The site on this bacterial HTH hxlR-type domain-containing protein posed a mixed chemical problem. Its largely helical surface set glycines and small hydrophobic patches among charges of both signs, so a nanobody had to cover exposed backbone and nonpolar side chains while accommodating acidic and basic neighbours.

The target sequence was: MSPSHIDLSRLPKPSESDCRTTREILDLVGDKWTLYVVGTLSGGSRRFNELKREIEGISQRMLTLTLRGLERDGLVTRTVFPSIPPRVDYALTELGRTLLEPVTALIAWADDNKPAIAQARRRFDEEPDPALVPFQGVIHQRR

The starting nanobody was: QVQLQESGGGLVQPGGSLRLSCAASGTKVRTSIIGWYRQAPGKERELVASILTSGFLNYAESVEGRFTISRDNVKNTLYLQMNSLKPEDTAMYYCRDNIRESWGQGTQVTVSS

Predicted complex (target, then binder):
Amino acid sequence: MSPSHIDLSRLPKPSESDCRTTREILDLVGDKWTLYVVGTLSGGSRRFNELKREIEGISQRMLTLTLRGLERDGLVTRTVFPSIPPRVDYALTELGRTLLEPVTALIAWADDNKPAIAQARRRFDEEPDPALVPFQGVIHQRR
Amino acid sequence: QVQLQESGGGLVQPGGSLRLSCAASGTKVRTSIIGWYRQAPGKERELVASILTSGFLNYAESVEGRFTISRDNVKNTLYLQMNSLKPEDTAMYYCRDNIRESWGQGTQVTVSS
């Protein structure tokens, strides 16, 4: 029986639903389209077509799915103005704005470490496969 | 505390060019989301251009192709190169740190003949 300096039985234990919820949130922030939408909305509300134009390469379907996920998680609000045709604006909620600091920190880390990661990848890819030992034949000069 | 100081505004004729600068302190242009906004008299402030932390650029439709946003991470400064200026570009121009929601004091751009 190992002694303990801290009684671990008194620490709160995460529930199974807490772990699943945390994983789902981490999956969300790992999606680049989520990061681009949140970053773009940090500058103010946008209509759908403005977001689609400003986020190069995003499809209409992907933008729709991303915005619906963000709205479902309470990170984005969708406001419908009764006009003809109806106008829809998207904006970050107060909760959604709290995501900006962790997201930009992660992007900055990735940017700062791109060269080191690239170097590590080159070293890994250049390492010989130990299962393939090339023949080292005798070199013959062709005359 | 974030401090943003704009400069480079002035009076130009239509078709002219100006380069605005935004010197930042208390925040880093490399690791934040910083952009240019403008406000014409009697109107709300509107986005002109922004640069995401990744370097991805956003432009308002009305300025695309004419304005170029850039940053100098060593000098910690944001720039806006404005070409082919039109009278409708007349406004007070502000830079903003979108994460900290901090504004500069603004620099006036007036385009008139």

All structures and outcomes were computed rather than measured, with each change in binding reflecting how a structure prediction model rated that mutant's interface. Numbering ran sequentially along each chain, without an antibody scheme.

In the starting model, the binder's Arg30, Arg100 and Glu101 formed salt bridges with the target's Asp112, Glu101 and Arg97, respectively. The binder's Ile33 and Leu52 lay over target Gly39, and its Ile99 rested against target Leu100, Glu101 and Thr104.

The first mutant combined Ser54Gly in CDR2 with Asn98Tyr in CDR3 and ranked lower than the starting design. Ser54 had only grazed target Tyr36, Ile107 and Asp111, whereas Asn98 had nestled against target Ser42 and Gly43, its backbone hydrogen-bonded to Arg97. The mutant could not be placed confidently. A ring may have been too bulky there, although the glycine could also have loosened CDR2.

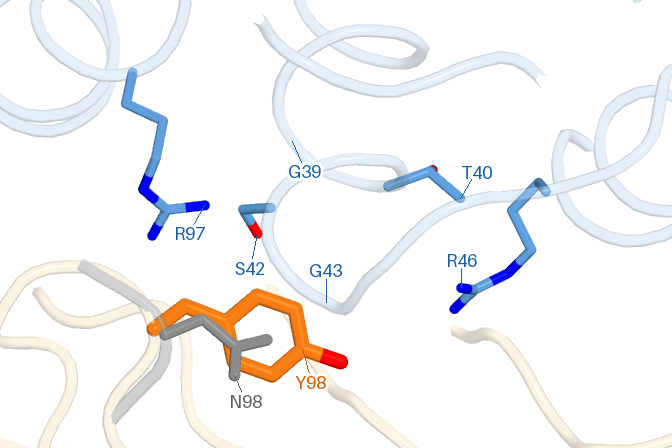
Asn98Tyr is laid onto the earlier pose near target Ser42, Gly43 and Arg97, with the old side chain gray, the new one orange and the target's residues blue. The close-ups each come from a single predicted structure, whose polar contacts are dashed; a bond that most other predictions lack is treated as absent in the text.

Leu52Asn, alone in CDR2, was predicted to diminish binding. The leucine had covered target Tyr36 and Gly39, and with asparagine no reliable pose emerged. An aromatic ring beside a glycine probably offered a polar amide little in return for the water it would shed.

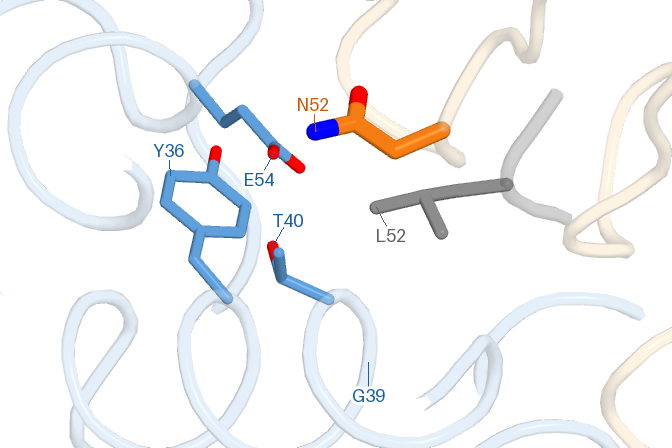
Leu52Asn is shown with target Tyr36, Gly39, Thr40 and Glu54.

Pairing Phe56Asn in CDR2 with Asn98Met was disfavored by the calculation. The phenyl ring had leaned on target Ile55 and Glu56, and the amide at 98 had sat beside target Ser42. With the resulting pose uncertain, the loss of either nonpolar cover or that amide could have been responsible.

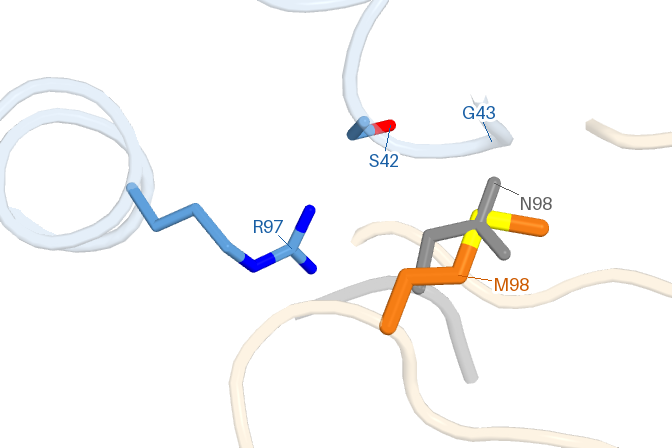
Asn98Met is shown beside target Ser42, Gly43 and Arg97.

With Asn98Gln alone, the modelled interface improved, and this became the best design so far. Glutamine kept the packing against target Ser42 and Gly43 and the backbone bond to Arg97, and added a hydrogen bond to Ser42, presumably because the extra methylene brought its amide within reach. Elsewhere, binder Asn58 gained a hydrogen bond to the backbone of target Glu54, while binder Arg96 released the backbone of target Ser42 and binder Ile99 left target Glu101.

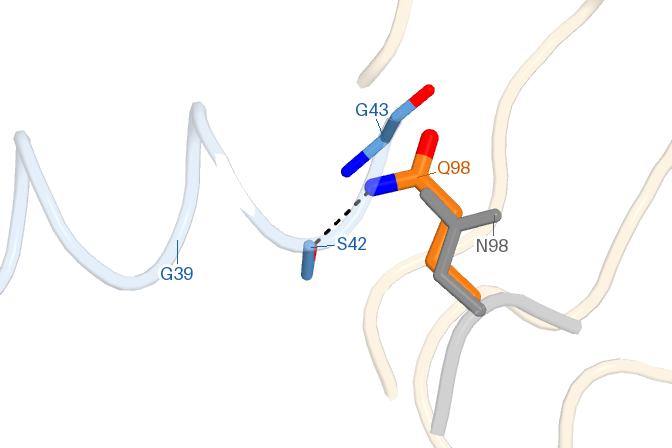
Asn98Gln is shown with target Gly39, Ser42 and Gly43.

On that background, the CDR2 substitutions Leu52Tyr, Ser54Asn and Phe56Ile together ranked lower. Leu52 and Phe56 had shared target Tyr36, with the phenylalanine also spanning target Glu54 to Glu56, while Ser54 had made only glancing contact. The model settled on no convincing arrangement, and the three effects could not be separated.

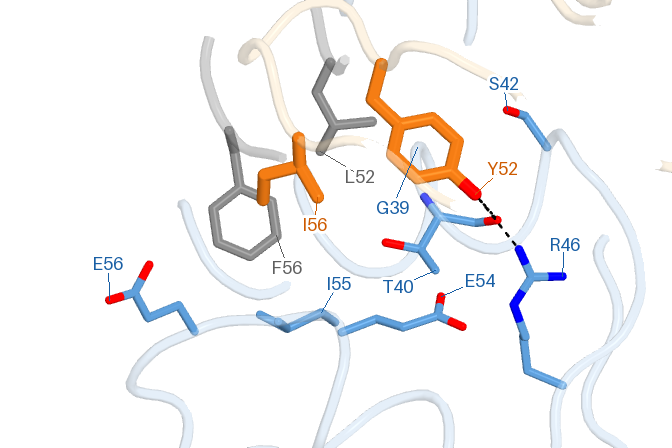
Leu52Tyr and Phe56Ile are shown near target Gly39, Thr40, Glu54, Ile55 and Glu56.

When Asn58Gly in CDR2 was combined with Gln98Lys, the modelled interface deteriorated sharply. Asn58 had hydrogen-bonded to target Thr40 and the Glu54 backbone, and Gln98 to target Ser42. Both amides were now gone, and the lysine may have brought positive charge too near target Arg97, though no dependable pose was available to confirm it.

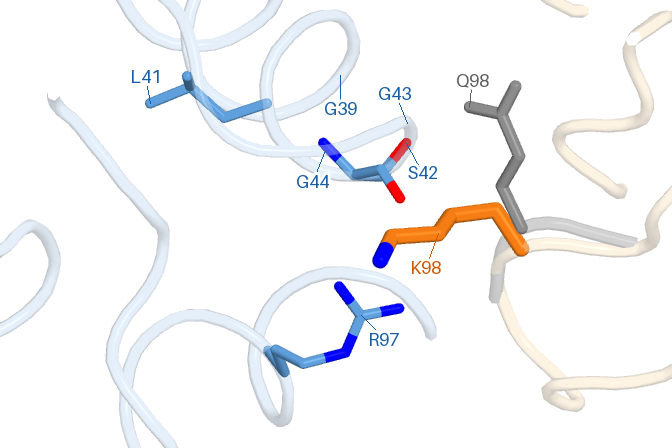
Gln98Lys is laid onto the earlier pose beside target Ser42, Gly43 and Arg97.

Arg30Leu and Ile33Val in CDR1, together with Leu52Glu, were strongly disfavored by the calculation. They removed the charge paired with target Asp112, shortened a side chain that had touched target Gly39 and Thr104, and put a carboxylate where leucine had covered target Tyr36. Any of these might explain why the binder no longer found a clear position.

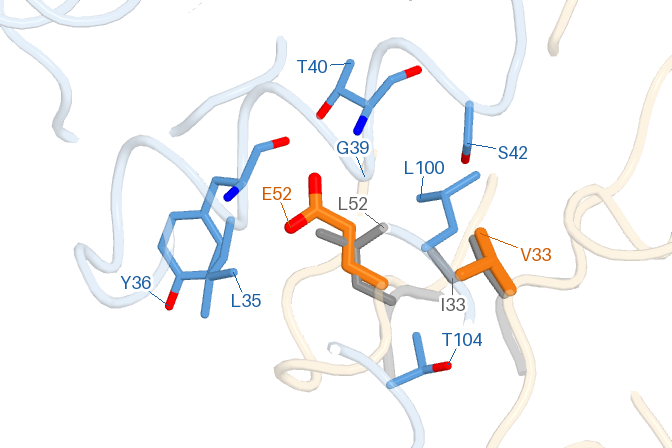
Leu52Glu and Ile33Val are laid onto the earlier pose near target Tyr36, Gly39 and Thr104.

Thr53Ala with Asn58Gln, both in CDR2, was predicted to boost binding, and the pair joined Gln98 in the best design so far. Alanine kept the threonine's contact with target Thr104 but gave up Ile107. Glutamine retained the hydrogen bond to target Thr40 and now packed against it too, although the bond to the target's Glu54 backbone was absent from this model. The longer amide may have fitted Thr40 better, but neither substitution was tested alone.

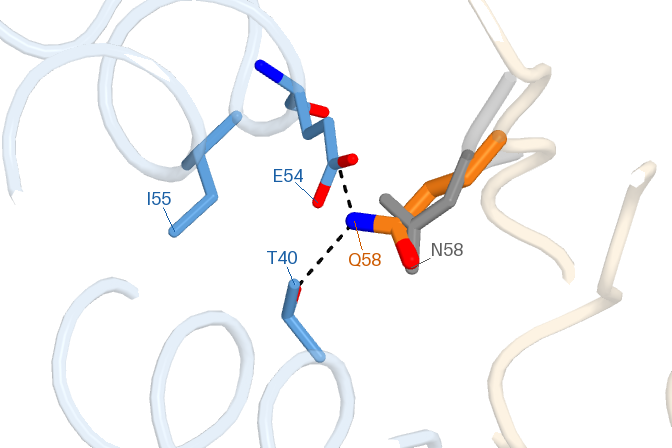
Asn58Gln is shown with target Thr40, Glu54 and Ile55.

The CDR3 mutant Arg100His ranked far lower. Arginine had formed a salt bridge with the target's Glu101, and its replacement left the pose unresolved. Histidine, shorter and mostly uncharged at neutral pH, probably supplied neither the reach nor the charge.

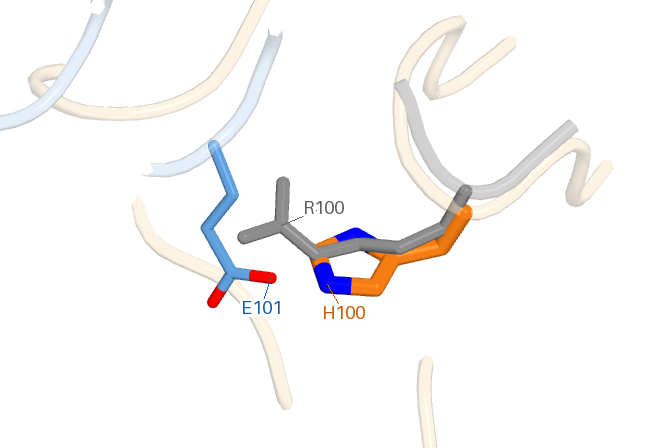
Arg100His is shown beside the target's Glu101.

Gln58Lys was predicted to diminish binding greatly. The glutamine had both packed and hydrogen-bonded against target Thr40, whereas the lysine mutant could not be positioned with confidence. Since an amide can donate and accept hydrogen bonds and lysine can only donate, the position seemed to prefer neutral polarity, even with target Glu54 nearby.

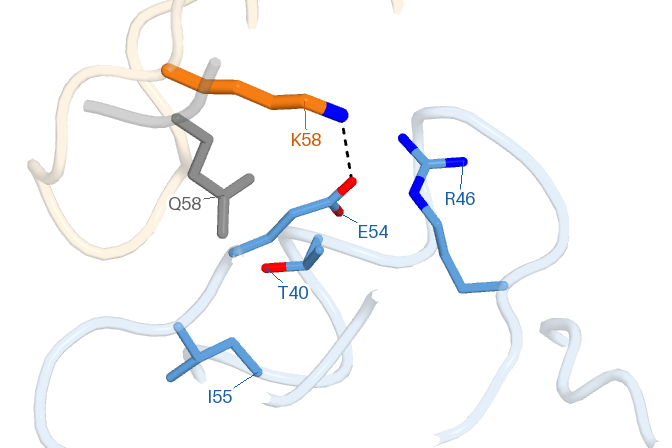
Gln58Lys is shown among target Thr40, Arg46, Glu54 and Ile55.

Glu101Asp in the binder's CDR3 was disfavored by the calculation. Glutamate had lain along target Arg97 and formed a salt bridge with it, but aspartate held no lasting contact, suggesting that the same charge on a shorter arm fell short. A backbone hydrogen bond from binder Thr31 to target Thr104 also disappeared.

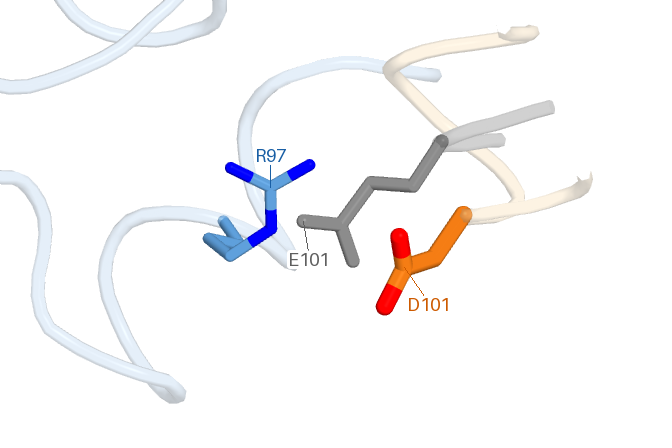
The binder's Glu101Asp is shown with target Arg97.

Ile34Met in CDR1 ranked higher and was carried forward. Neither side chain touched the target consistently, so the contacts did not explain the gain. An adjustment of the nanobody's own packing beneath the loop was one possibility.

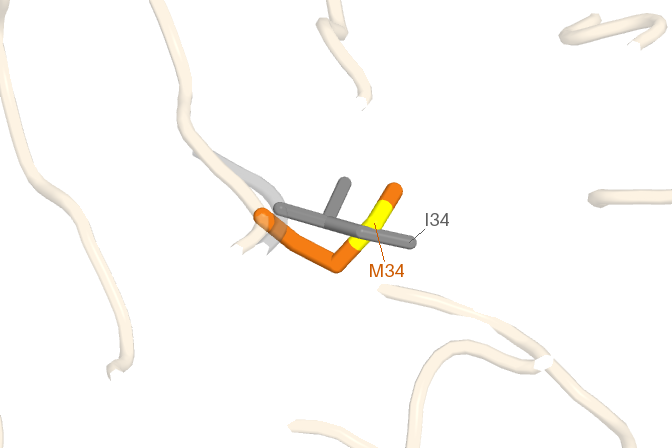
Ile34Met is shown with no target residue close enough to be drawn.

With Arg30Lys, Phe56Trp and Glu101Asp together, the modelled interface deteriorated. Lysine preserved the salt bridge to target Asp112, and tryptophan added target Ile55 to the phenylalanine's contacts with Tyr36 and Glu56. However, binder Leu52 came away from target Tyr36 and Gly39, and aspartate again failed to hold target Arg97. Having been disfavored alone, Glu101Asp was a likely contributor.

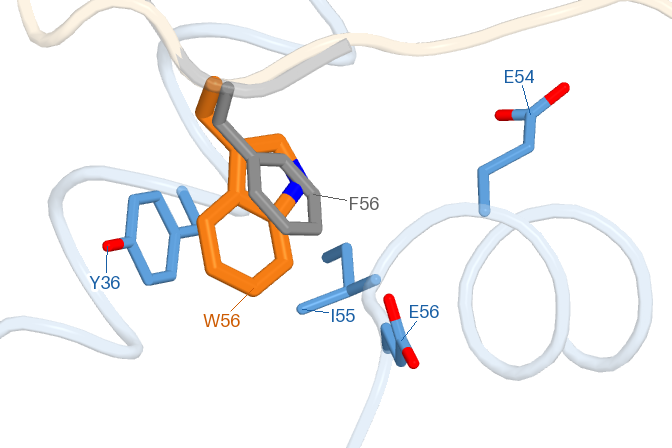
Phe56Trp is shown with target Tyr36, Glu54, Ile55 and Glu56.

The CDR2 combination of Leu52Phe, Phe56Ser and Leu57Thr was favored by the calculation and became the best design so far. Phe52 covered target Gly39 without the leucine's contact to Tyr36, Ser56 gave up target Tyr36 and Glu56, and position 57 had no steady partner before or after. Framework Leu47 now met target Gly43, while binder Ile33 and Ala53 left target Thr104. A flat ring over glycine may have helped reseat the binder, but the gain belonged to the three substitutions jointly.

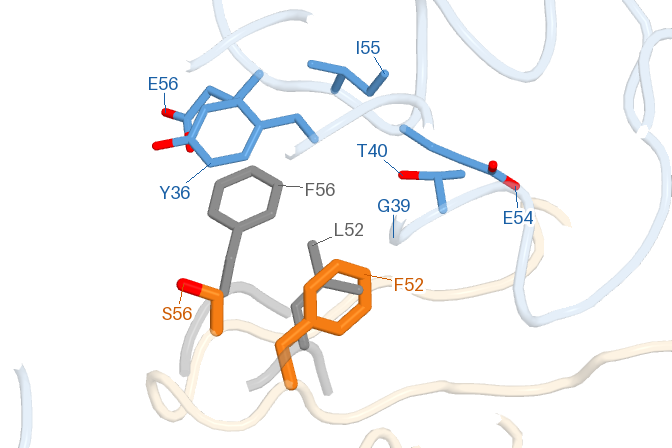
Leu52Phe and Phe56Ser are shown near target Tyr36, Gly39 and Glu56.

Gln98Tyr ranked far lower than this new design. Glutamine had fitted against target Ser42 and Gly43 and hydrogen-bonded to the serine, and tyrosine left no trustworthy pose. This time the ring was tested alone, supporting the inference that a spot so near the target's backbone suited a slender amide.

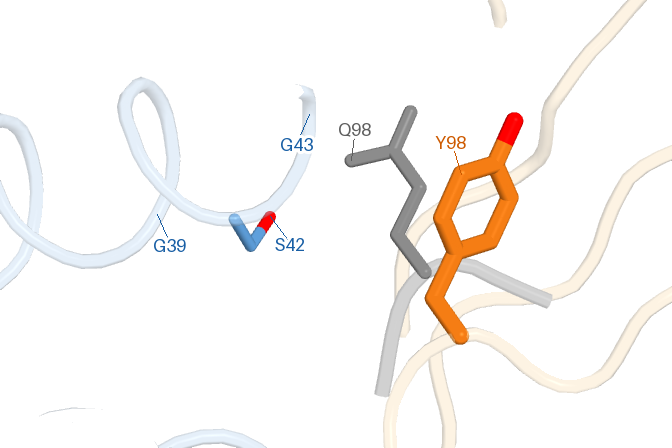
Gln98Tyr is shown with target Gly39, Ser42 and Gly43.

Arg30Trp was predicted to diminish binding. The salt bridge to target Asp112 vanished, and the indole found no stable contact in its place. Binder Ile33 regained its packing on target Gly39, apparently too little to offset the lost charge pair.

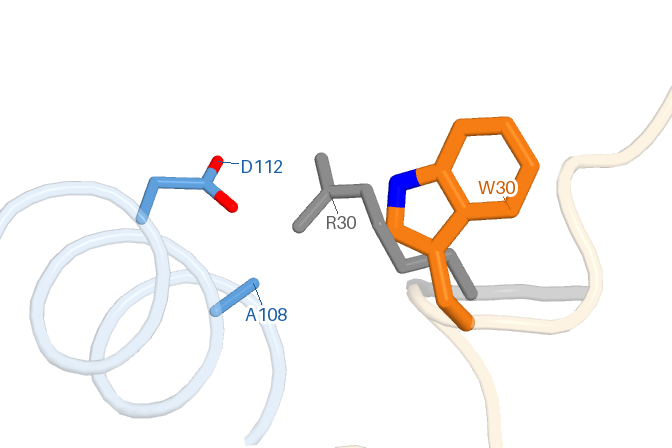
Arg30Trp is shown near target Ala108 and Asp112.

The calculation disfavored the binder substitution Glu101Trp. Tryptophan still lay against target Arg97, as glutamate had, but could not form the salt bridge. Taken with the aspartate result, this suggested that the position needed both negative charge and sufficient length.

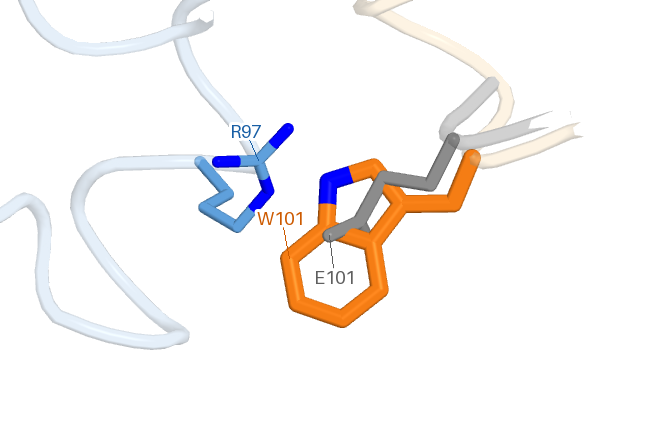
The binder's Glu101Trp is shown beside target Arg97.

With Phe52Asn and Ser54Lys, the modelled interface deteriorated severely. Phe52 had covered target Gly39, Ser54 had merely brushed target Ile107 and Asp111, and the mutant had no well-defined pose. Asparagine at 52 had already been disfavored alone, so lost nonpolar cover was a plausible cause, while the lysine's share remained unknown.

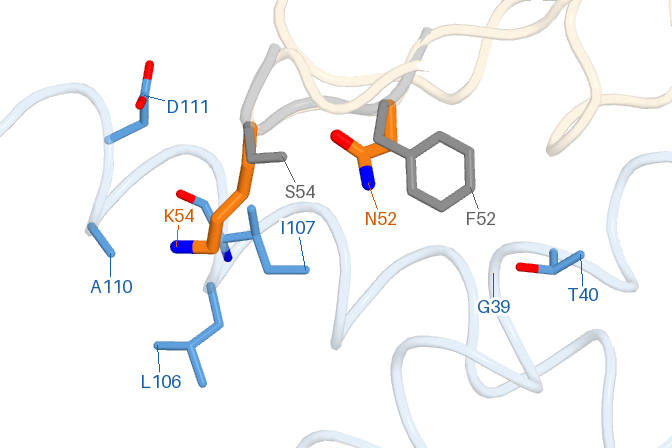
Ser54Lys and Phe52Asn are laid onto the earlier pose near target Gly39, Thr40, Ile107 and Asp111.

The best design overall carried Ile34Met, Leu52Phe, Thr53Ala, Phe56Ser, Leu57Thr, Asn58Gln and Asn98Gln. It ranked far higher than the start, and its interface was predicted with moderate confidence.

Its sequence was: QVQLQESGGGLVQPGGSLRLSCAASGTKVRTSIMGWYRQAPGKERELVASIFASGSTQYAESVEGRFTISRDNVKNTLYLQMNSLKPEDTAMYYCRDQIRESWGQGTQVTVSS

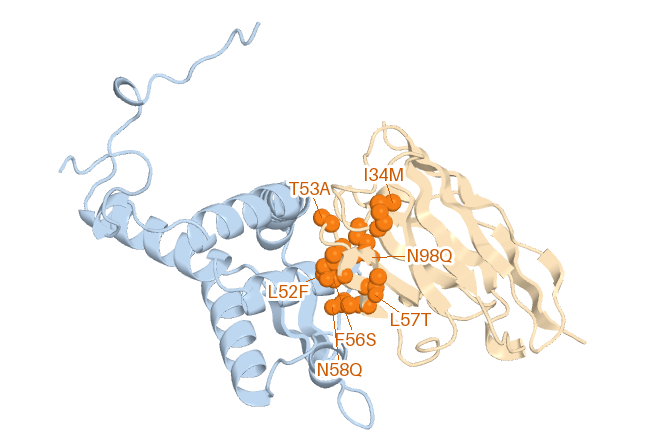
The final complex is shown with the target pale blue, the binder pale orange and the side chains that differ from the start as orange spheres.

For this target, the predictions favored long, complementary charges at binder Arg30, Arg100 and Glu101, facing target Asp112, Glu101 and Arg97. They also favored neutral amides beside the target's small hydroxyl residues, with Gln98 bonding to Ser42 and Gln58 to Thr40 and, in the final model, to the target's Glu54 backbone. The target's glycines took nonpolar or aromatic cover, from binder Phe52 on Gly39 and from framework Leu47 and Tyr37 on Gly43, the tyrosine also bonding to its backbone. Binder Ile99 and Ala53 lay on the target helix bearing Leu100, Thr104 and Ala108, while binder Tyr59, Glu61 and Glu64 gathered around target Arg53. A ring at binder position 56 was dispensable, at least alongside Phe52 and Thr57. The predictions argued against removing the charge at 30, 100 or 101, shortening the acid at 101, or placing lysine at 58, a bulky ring at 98 or a small polar side chain at 52.